A helical minibinder against an Aurantimicrobium helix-turn-helix protein

The target was a helix-turn-helix protein from Aurantimicrobium. Its site was mostly helical, with a hydrophobic patch of phenylalanine, leucine and alanine beside a polar stretch of serine, glutamine and asparagine.

The target sequence was: MTKQAKAALTVFDDLGTSPLGARELAASQLTNDALVLLQTALSSTGVTQKQLAEILGIGESRVSQVVNGDGNLKLTTFARYMRALGYAVTFNVTPVERTSPELTRERRKPAITSSQRKVINP

The binder, 69 residues with two helices facing the site, began as: SLIERAKKAVEELRKAYKEEYEEEKRELEKEGSLSEEEKAFILRVLGFYRIFEVNALEKGLKAIEAAEQ

In silico complex, binder last:
Amino acid sequence: MTKQAKAALTVFDDLGTSPLGARELAASQLTNDALVLLQTALSSTGVTQKQLAEILGIGESRVSQVVNGDGNLKLTTFARYMRALGYAVTFNVTPVERTSPELTRERRKPAITSSQRKVINP
Amino acid sequence: SLIERAKKAVEELRKAYKEEYEEEKRELEKEGSLSEEEKAFILRVLGFYRIFEVNALEKGLKAIEAAEQ
Repeated sequence: MTKQAKAALTVFDDLGTSPLGARELAASQLTNDALVLLQTALSSTGVTQKQLAEILGIGESRVSQVVNGDGNLKLTTFARYMRALGYAVTFNVTPVERTSPELTRERRKPAITSSQRKVINP
Repeated sequence: SLIERAKKAVEELRKAYKEEYEEEKRELEKEGSLSEEEKAFILRVLGFYRIFEVNALEKGLKAIEAAEQ
């Protein structure tokens, strides 16, 4: 990464210091992470957008719109696409405020096999 | 203003990442241990990562700008 790119990214660190900036940048950054995972899963599995559309029973143009980041990605859409590609999605959260407690709850999570783990972590 | 600096930063990021992509492509052309398919995969993933990152920053910026108007 160049010095110019690093300097430009620092401007977004500054934008993120306000509560509004922090929330809006967090929203767009999480969507980015999901889109990267979708594209990585497609590339790693070799499933084409046409094949994914067939699996899901929807049009190729809708698949293209979703995987290329057009519009707001719904959590349900993300989960359905990843599941069709062979992945289960789970979340972890980290406190970002001193006063925020750790989110600790007992729950059963889906097991991820060694083969599925390799595909998720490209 | 910070918003105006951020708009300029989006433009600078797009330019910097295009240059990064071309540099990575040149470096991969020197890599003798990778197939052409493996090189194309690496470049595609890099391209999507950078494009989505800048688009996400721009979307966040637009949402901030709209809220402050």

All structures and changes in binding were computed, and none was checked by measurement. Each step made replacements in the template, the best design up to that point. Residues belong to the binder unless marked as the target's.

Step 1 was R5K/A9I/A16Y/F52Y. In helix 1, Arg5 formed a salt bridge with target Asp14, Ala9 touched target Ala8 and Val11, and Ala16 touched target Ala5. In helix 2, Phe52 lay against target Leu35, Val36, Gln39 and Asn68. For this variant, predicted binding deteriorated, and the template stayed. No reliable complex emerged; perhaps the alanine positions lacked room for larger groups.

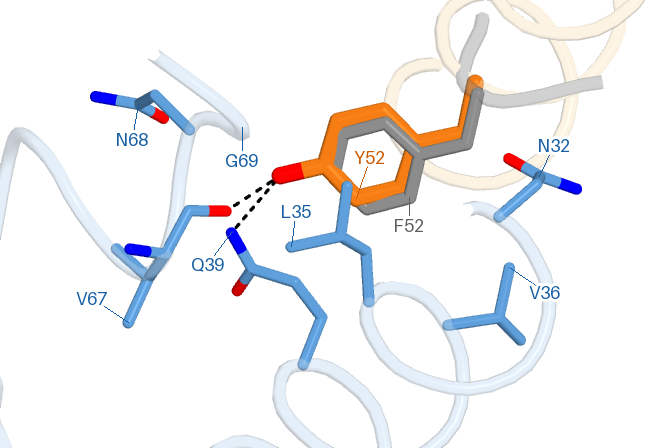
F52Y near target Leu35, Val36 and Gln39, with the old side chain gray, the new one orange and target residues blue. These views use one predicted model apiece and draw its polar contacts as dashes; the description keeps to bonds found in a majority of the models.

Step 2, F48I/L57K, changed helix 2, where Phe48 touched target Gln39 and Leu57 touched target Phe12. Were the binder to take on both, the expected result would be improved binding, so the variant became the template. Ile48 reached target Val36 as well as Gln39, while Lys57 still met target Phe12, plausibly through its methylene chain. Neither replacement could be credited alone.

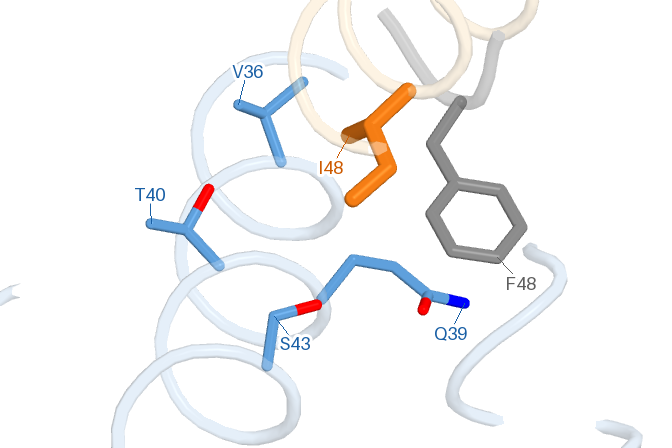
F48I near target Val36 and Gln39.

Step 3 was K15D/F41L/Y49E/F52Q. Lys15 and Tyr49 had no lasting contacts, Phe41 touched target Ser43, and Phe52 covered target Leu35, Val36 and Gln39. Against the template, the predicted advantage went to the variant, which was carried forward. Gln52 hydrogen-bonded to target Asn32 while still touching target Leu35 and Val36, suggesting that an amide suited this mixed surface. Leu41 kept the old contact, Glu49 grazed target Val36, and Asp15 remained free.

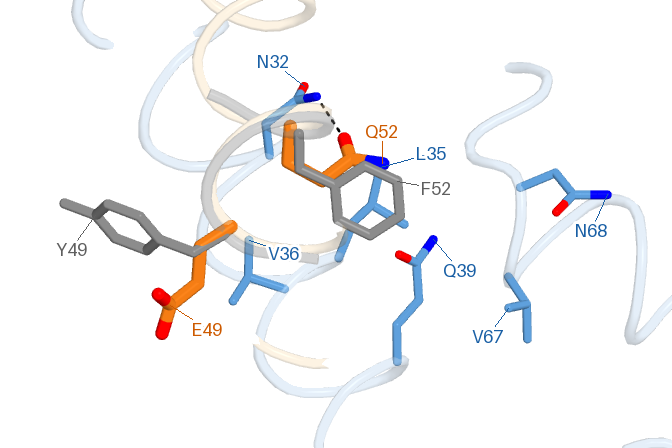
F52Q/Y49E near target Asn32, Leu35 and Val36.

Step 4, G60A/A63K, replaced Gly60, whose backbone bonded to target Ser28, and Ala63, which touched target Glu24. For this variant, computed binding deteriorated, and it was dropped. Ala60 added contacts with target Glu24 and Leu25, but hydrogen bonds from Gln52 to target Asn32 and from Lys57 to target Gln29 disappeared. The added bulk may have shifted helix 2.

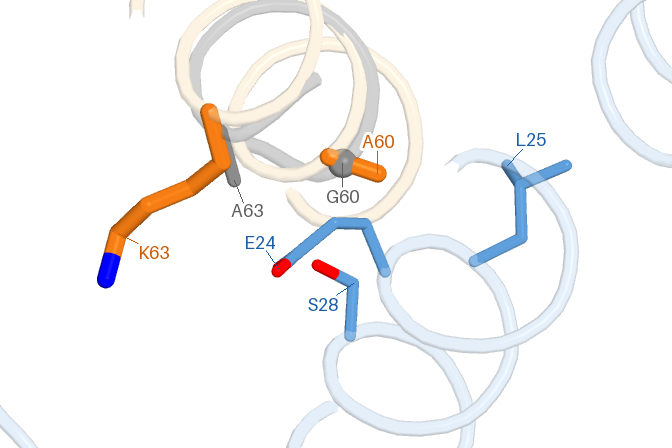
G60A/A63K near target Glu24, Leu25 and Ser28.

Step 5, K8E/R50K, changed one residue in each helix, neither in regular contact with the target. Were the binder to adopt them, the predicted result would be improved binding, and they entered the template. Neither new residue engaged the target. Elsewhere, Tyr17 reached target Ala5 and Glu20 engaged target Met1 and the backbone of target Thr2, while Arg5 lost its salt bridge. The contacts did not explain how the replacements caused this.

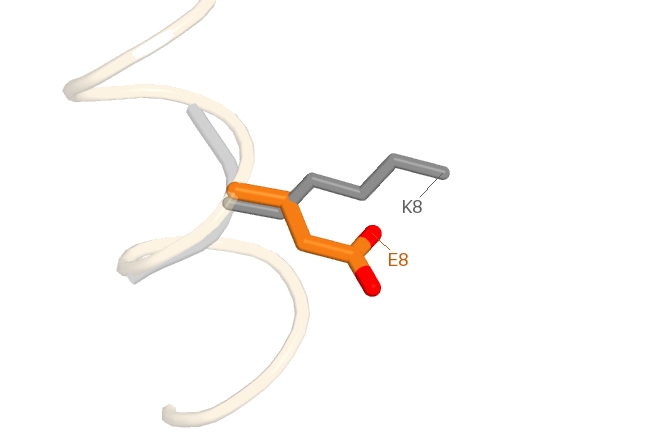
K8E, with no target residue close enough to draw.

Step 6 was Y17M/R44L/L61M/I64V. Tyr17 touched target Ala5, Arg44 hydrogen-bonded to target Ser43, Leu61 skimmed the hydrophobic patch, and Ile64 sat among target Leu15, Gly21, Glu24 and Leu25. The predicted advantage lay heavily with the template. Met61 met target Leu15, but Met17 loosened its contact, Leu44 lost the hydrogen bond, and Val64 missed target Gly21 and Leu25. These losses probably added up.

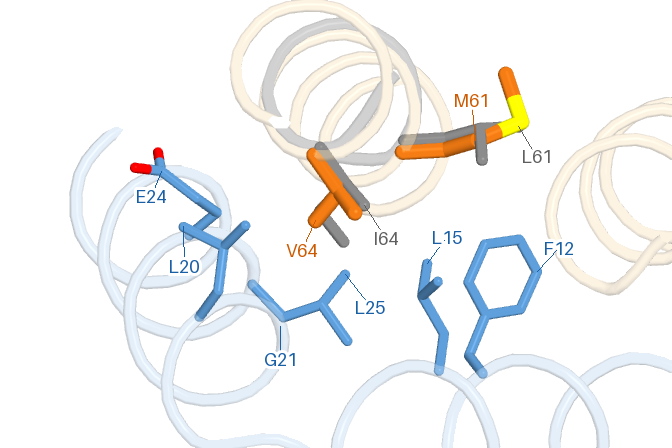
I64V/L61M near target Leu15, Gly21, Glu24 and Leu25.

Step 7 was A9L/E53L/K57R/E68L. Ala9 faced target Ala8, Val11 and Phe12, Glu53 and Lys57 both hydrogen-bonded to target Gln29, and Glu68 brushed target Leu20. For this variant, modelled binding deteriorated sharply. The binder could not be placed with confidence, so crowding at position 9 and loss of the Glu53 bond remained conjectures.

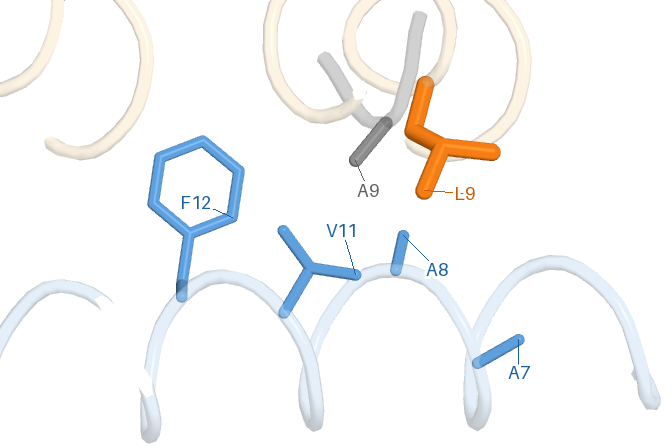
A9L near target Ala8, Val11 and Phe12.

Step 8 was E20V/E49S/K57I/K59R. Glu20 held target Met1 and Thr2, Glu49 grazed target Val36, Lys57 spanned target Phe12 and Gln29, and Lys59 bonded to target Asn32. Were the binder to take these on, the expected result would be a large loss of binding. Its position was unresolved, but valine and isoleucine could not have supplied the former side-chain hydrogen bonds.

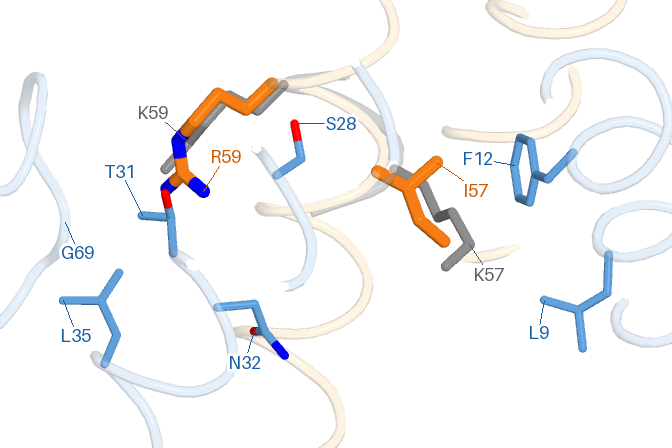
K59R/K57I near target Phe12, Ser28 and Asn32.

Step 9, A56L/K57D, changed Lys57 and its neighbor Ala56, which lay against target Gln29 and Asn32 with its backbone bonded to target Ser28. The computed comparison strongly favored the template. No dependable arrangement was found. Leucine may have been too large, and aspartate too short to span target Phe12 and Gln29 as lysine had.

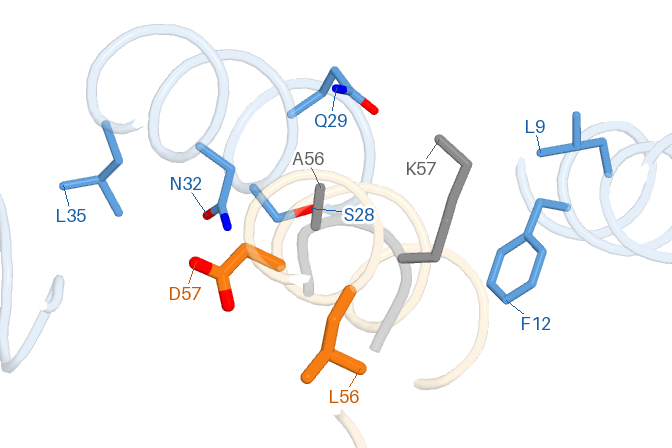
K57D/A56L laid onto the template's pose, near target Phe12, Gln29 and Asn32.

Step 10, R5E/K57Y, replaced Arg5, now resting on target Val11, and Lys57, between target Phe12 and Gln29. For this variant, predicted binding fell steeply. Glu5 scarcely reached target Val11. Tyr57 contacted target Leu9 and Phe12, but neither it nor Glu53 bonded to target Gln29, and Glu20 loosened its hold. Aromatic packing apparently did not repay these losses.

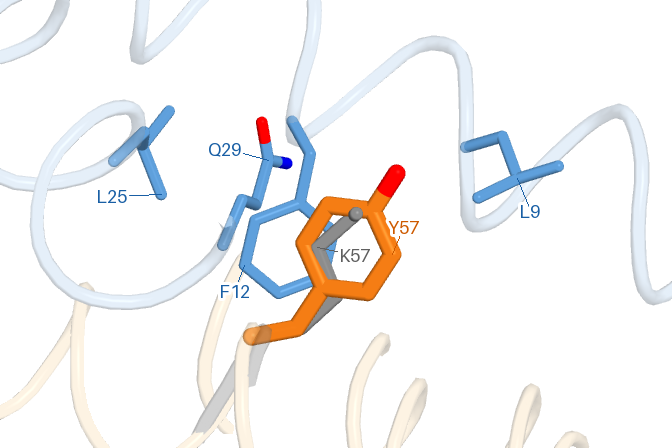
K57Y near target Leu9, Phe12 and Gln29.

Step 11 was V10A/L13F/I48L/E53W. Val10 touched target Phe12, Leu13 fitted among target Ala5, Ala8 and Leu9, Ile48 met target Val36 and Gln39, and Glu53 bonded to target Gln29. Were the binder to accept all four, the modelled result would be much weaker binding. Without a trustworthy structure, a disturbed hydrophobic fit was only a possible cause.

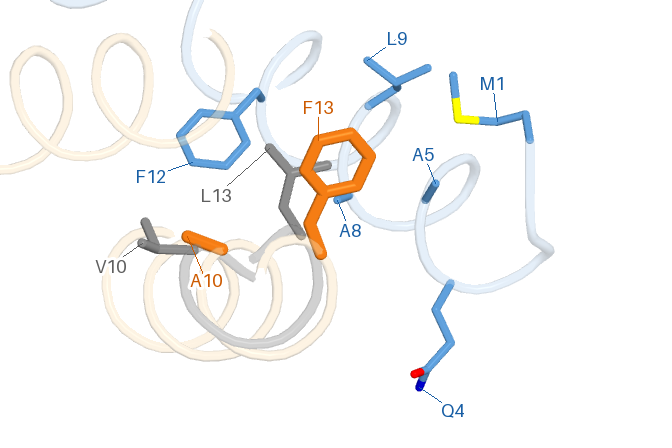
L13F/V10A near target Ala5, Ala8, Leu9 and Phe12.

Step 12, K57I/L61F, changed Lys57, the partner of target Gln29, and Leu61, which lightly contacted target Phe12, Leu15 and Leu25. The template held a large predicted advantage. The variant's contacts could not be established, but greater hydrophobicity beside this patch seemed no substitute for lysine's hydrogen bond.

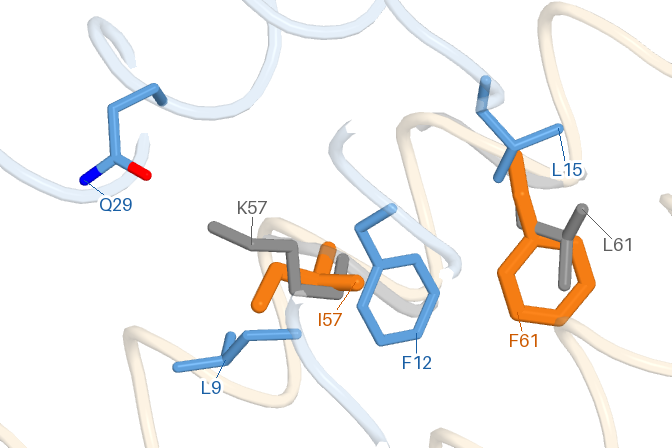
K57I/L61F near target Phe12, Leu15 and Gln29.

Step 13, R5N/I64V, shortened Arg5, on target Val11, and Ile64, among target Leu15, Gly21, Glu24 and Leu25. For this variant, expected binding deteriorated. Asn5 made only glancing contact, Val64 retained only target Glu24, and Leu2 left target Asp14 and Leu15. As in step 6, valine appeared too small for the space isoleucine had filled.

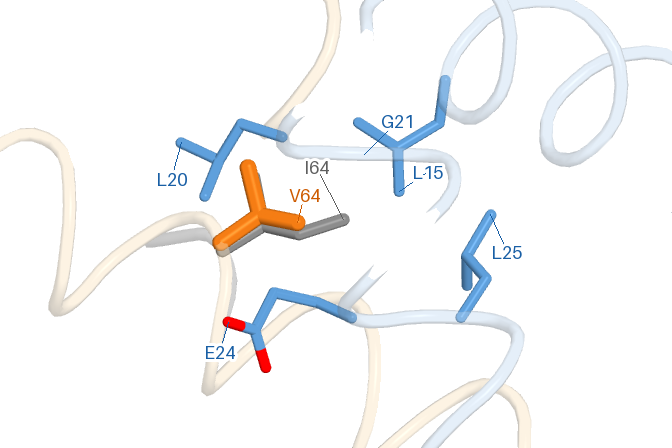
I64V near target Leu15, Gly21, Glu24 and Leu25.

Step 14, R44A/K57L, replaced the hydrogen-bond donors facing target Ser43 and Gln29, respectively. Were the binder to take on this pair, the predicted result would be a large loss of binding. Ala44 hardly reached target Ser43. Leu57 still touched target Phe12, but target Gln29 lost its bonds to both position 57 and Glu53. These losses probably outweighed a new bond from Lys59 to the backbone of target Gly69.

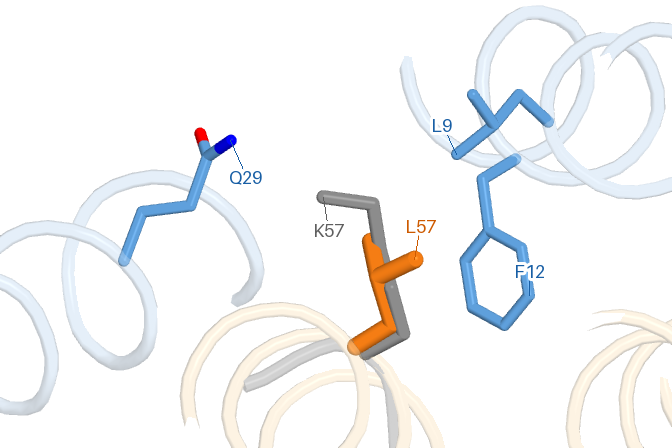
K57L near target Leu9, Phe12 and Gln29.

Step 15 was E49Y/E53N/K57Y/A63P. Glu49 brushed target Val36, Glu53 and Lys57 bonded to target Gln29, and Ala63 touched target Glu24. The modelled advantage went to the template by a wide margin. Tyr57 again met target Leu9 and Phe12, neither it nor Asn53 bonded to target Gln29, and Gln52 switched a bond from target Asn32 to target Gln39. The polar network was probably weakened, and proline may have strained the helix.

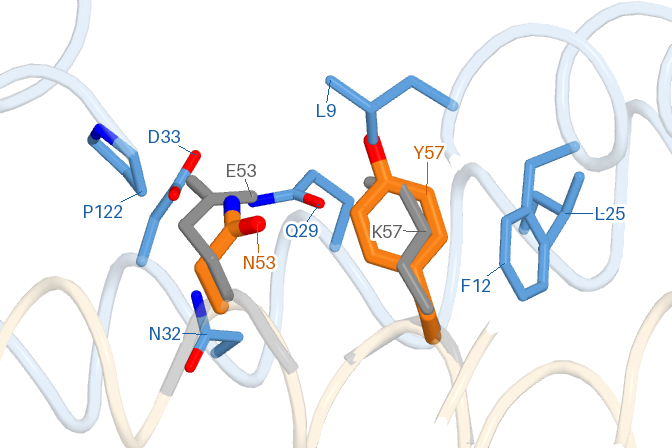
K57Y/E53N near target Leu9, Phe12 and Gln29.

Step 16, L41F/I48Y, changed Leu41, against target Ser43 and Ser44, and Ile48, against target Val36 and Gln39. For this variant, computed binding declined. Phe41 kept both contacts, but Tyr48 lost target Val36, Val45 left target Thr40, and Gln52 lost a bond to target Asn32. Like the original phenylalanine, tyrosine seemed to fit position 48 less well than isoleucine.

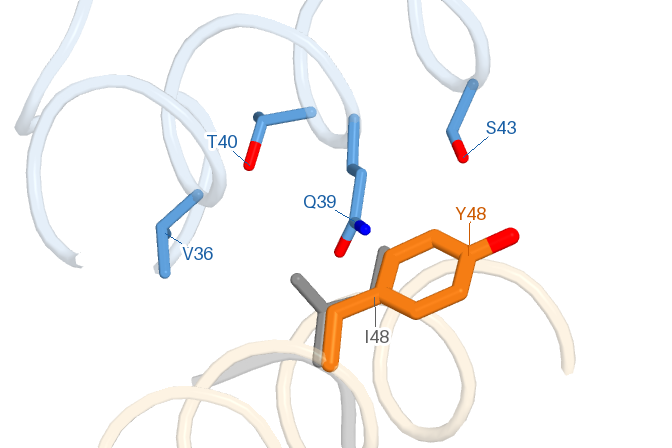
I48Y near target Val36, Gln39 and Thr40.

Step 17, L2W/A56T, enlarged Leu2, on target Asp14 and Leu15, and Ala56, beside target Ser28, Gln29 and Asn32. Were the binder to carry both, the expected result would be far weaker binding. Thr56 gained a hydrogen bond to target Asn32, yet Trp2 kept only target Leu15, Ala6 and Ala9 left target Phe12, and Tyr17 left target Ala5. Either larger residue could have unseated helix 1.

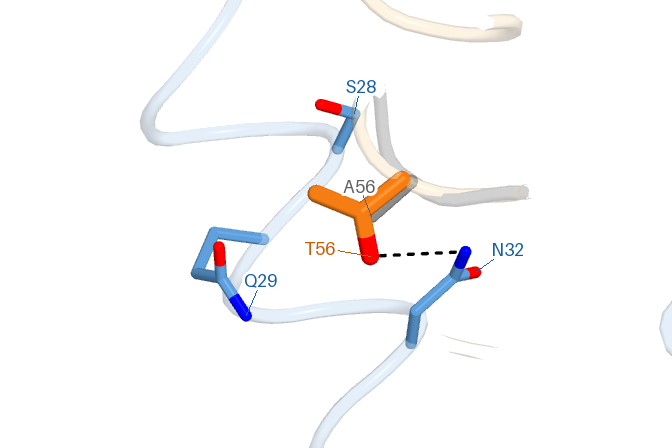
A56T near target Ser28, Gln29 and Asn32.

Step 18 was L2K/A9L/L13I/E49K. Leu2, Ala9 and Leu13 lined the target helix from its Ala5 to its Leu15, while Glu49 skimmed target Val36. The predicted comparison greatly favored the template. No credible complex formed in the model, as with the other variants that enlarged Ala9, hinting at a tight fit there.

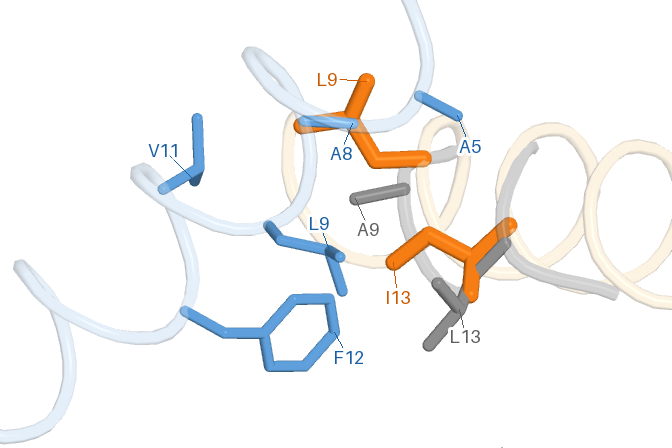
L13I/A9L near target Ala8, Leu9, Val11 and Phe12.

The best design was the template from step 5, carrying K8E/K15D/F41L/F48I/Y49E/R50K/F52Q/L57K. It was predicted to bind far better than the starting design, through a confidently modelled interface. Its sequence was: SLIERAKEAVEELRDAYKEEYEEEKRELEKEGSLSEEEKALILRVLGIEKIQEVNAKEKGLKAIEAAEQ

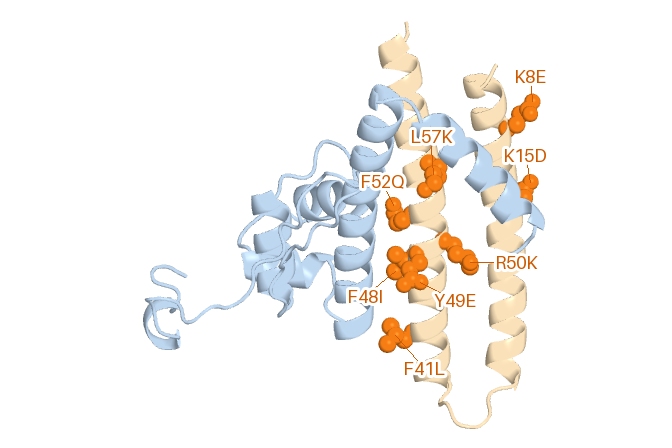
The final complex, with the target pale blue, the binder pale orange and side chains differing from the start as orange spheres.

The predictions favored a close hydrophobic fit from helix 1: Leu2, Val10 and Leu13, interspersed with small Ala6, Ala9 and Ala16, along the target helix bearing Phe12. Glu20 added hydrogen bonds to target Thr2. On helix 2, they favored isoleucine at position 48 against target Val36, and at position 64 against target Leu15 and Leu25. They also favored polar partners, with Arg44 for target Ser43, Gln52 and Lys59 for target Asn32, and Glu53 and Lys57 for target Gln29. Lysine seemed especially apt at position 57, where it could also lie against target Phe12.

The predictions disfavored variants that replaced Lys57, enlarged Ala9, Ala56 or Gly60, shortened Ile64, or placed an aromatic ring at position 48 or 52. Because replacements always came in groups, each of these preferences remained an inference.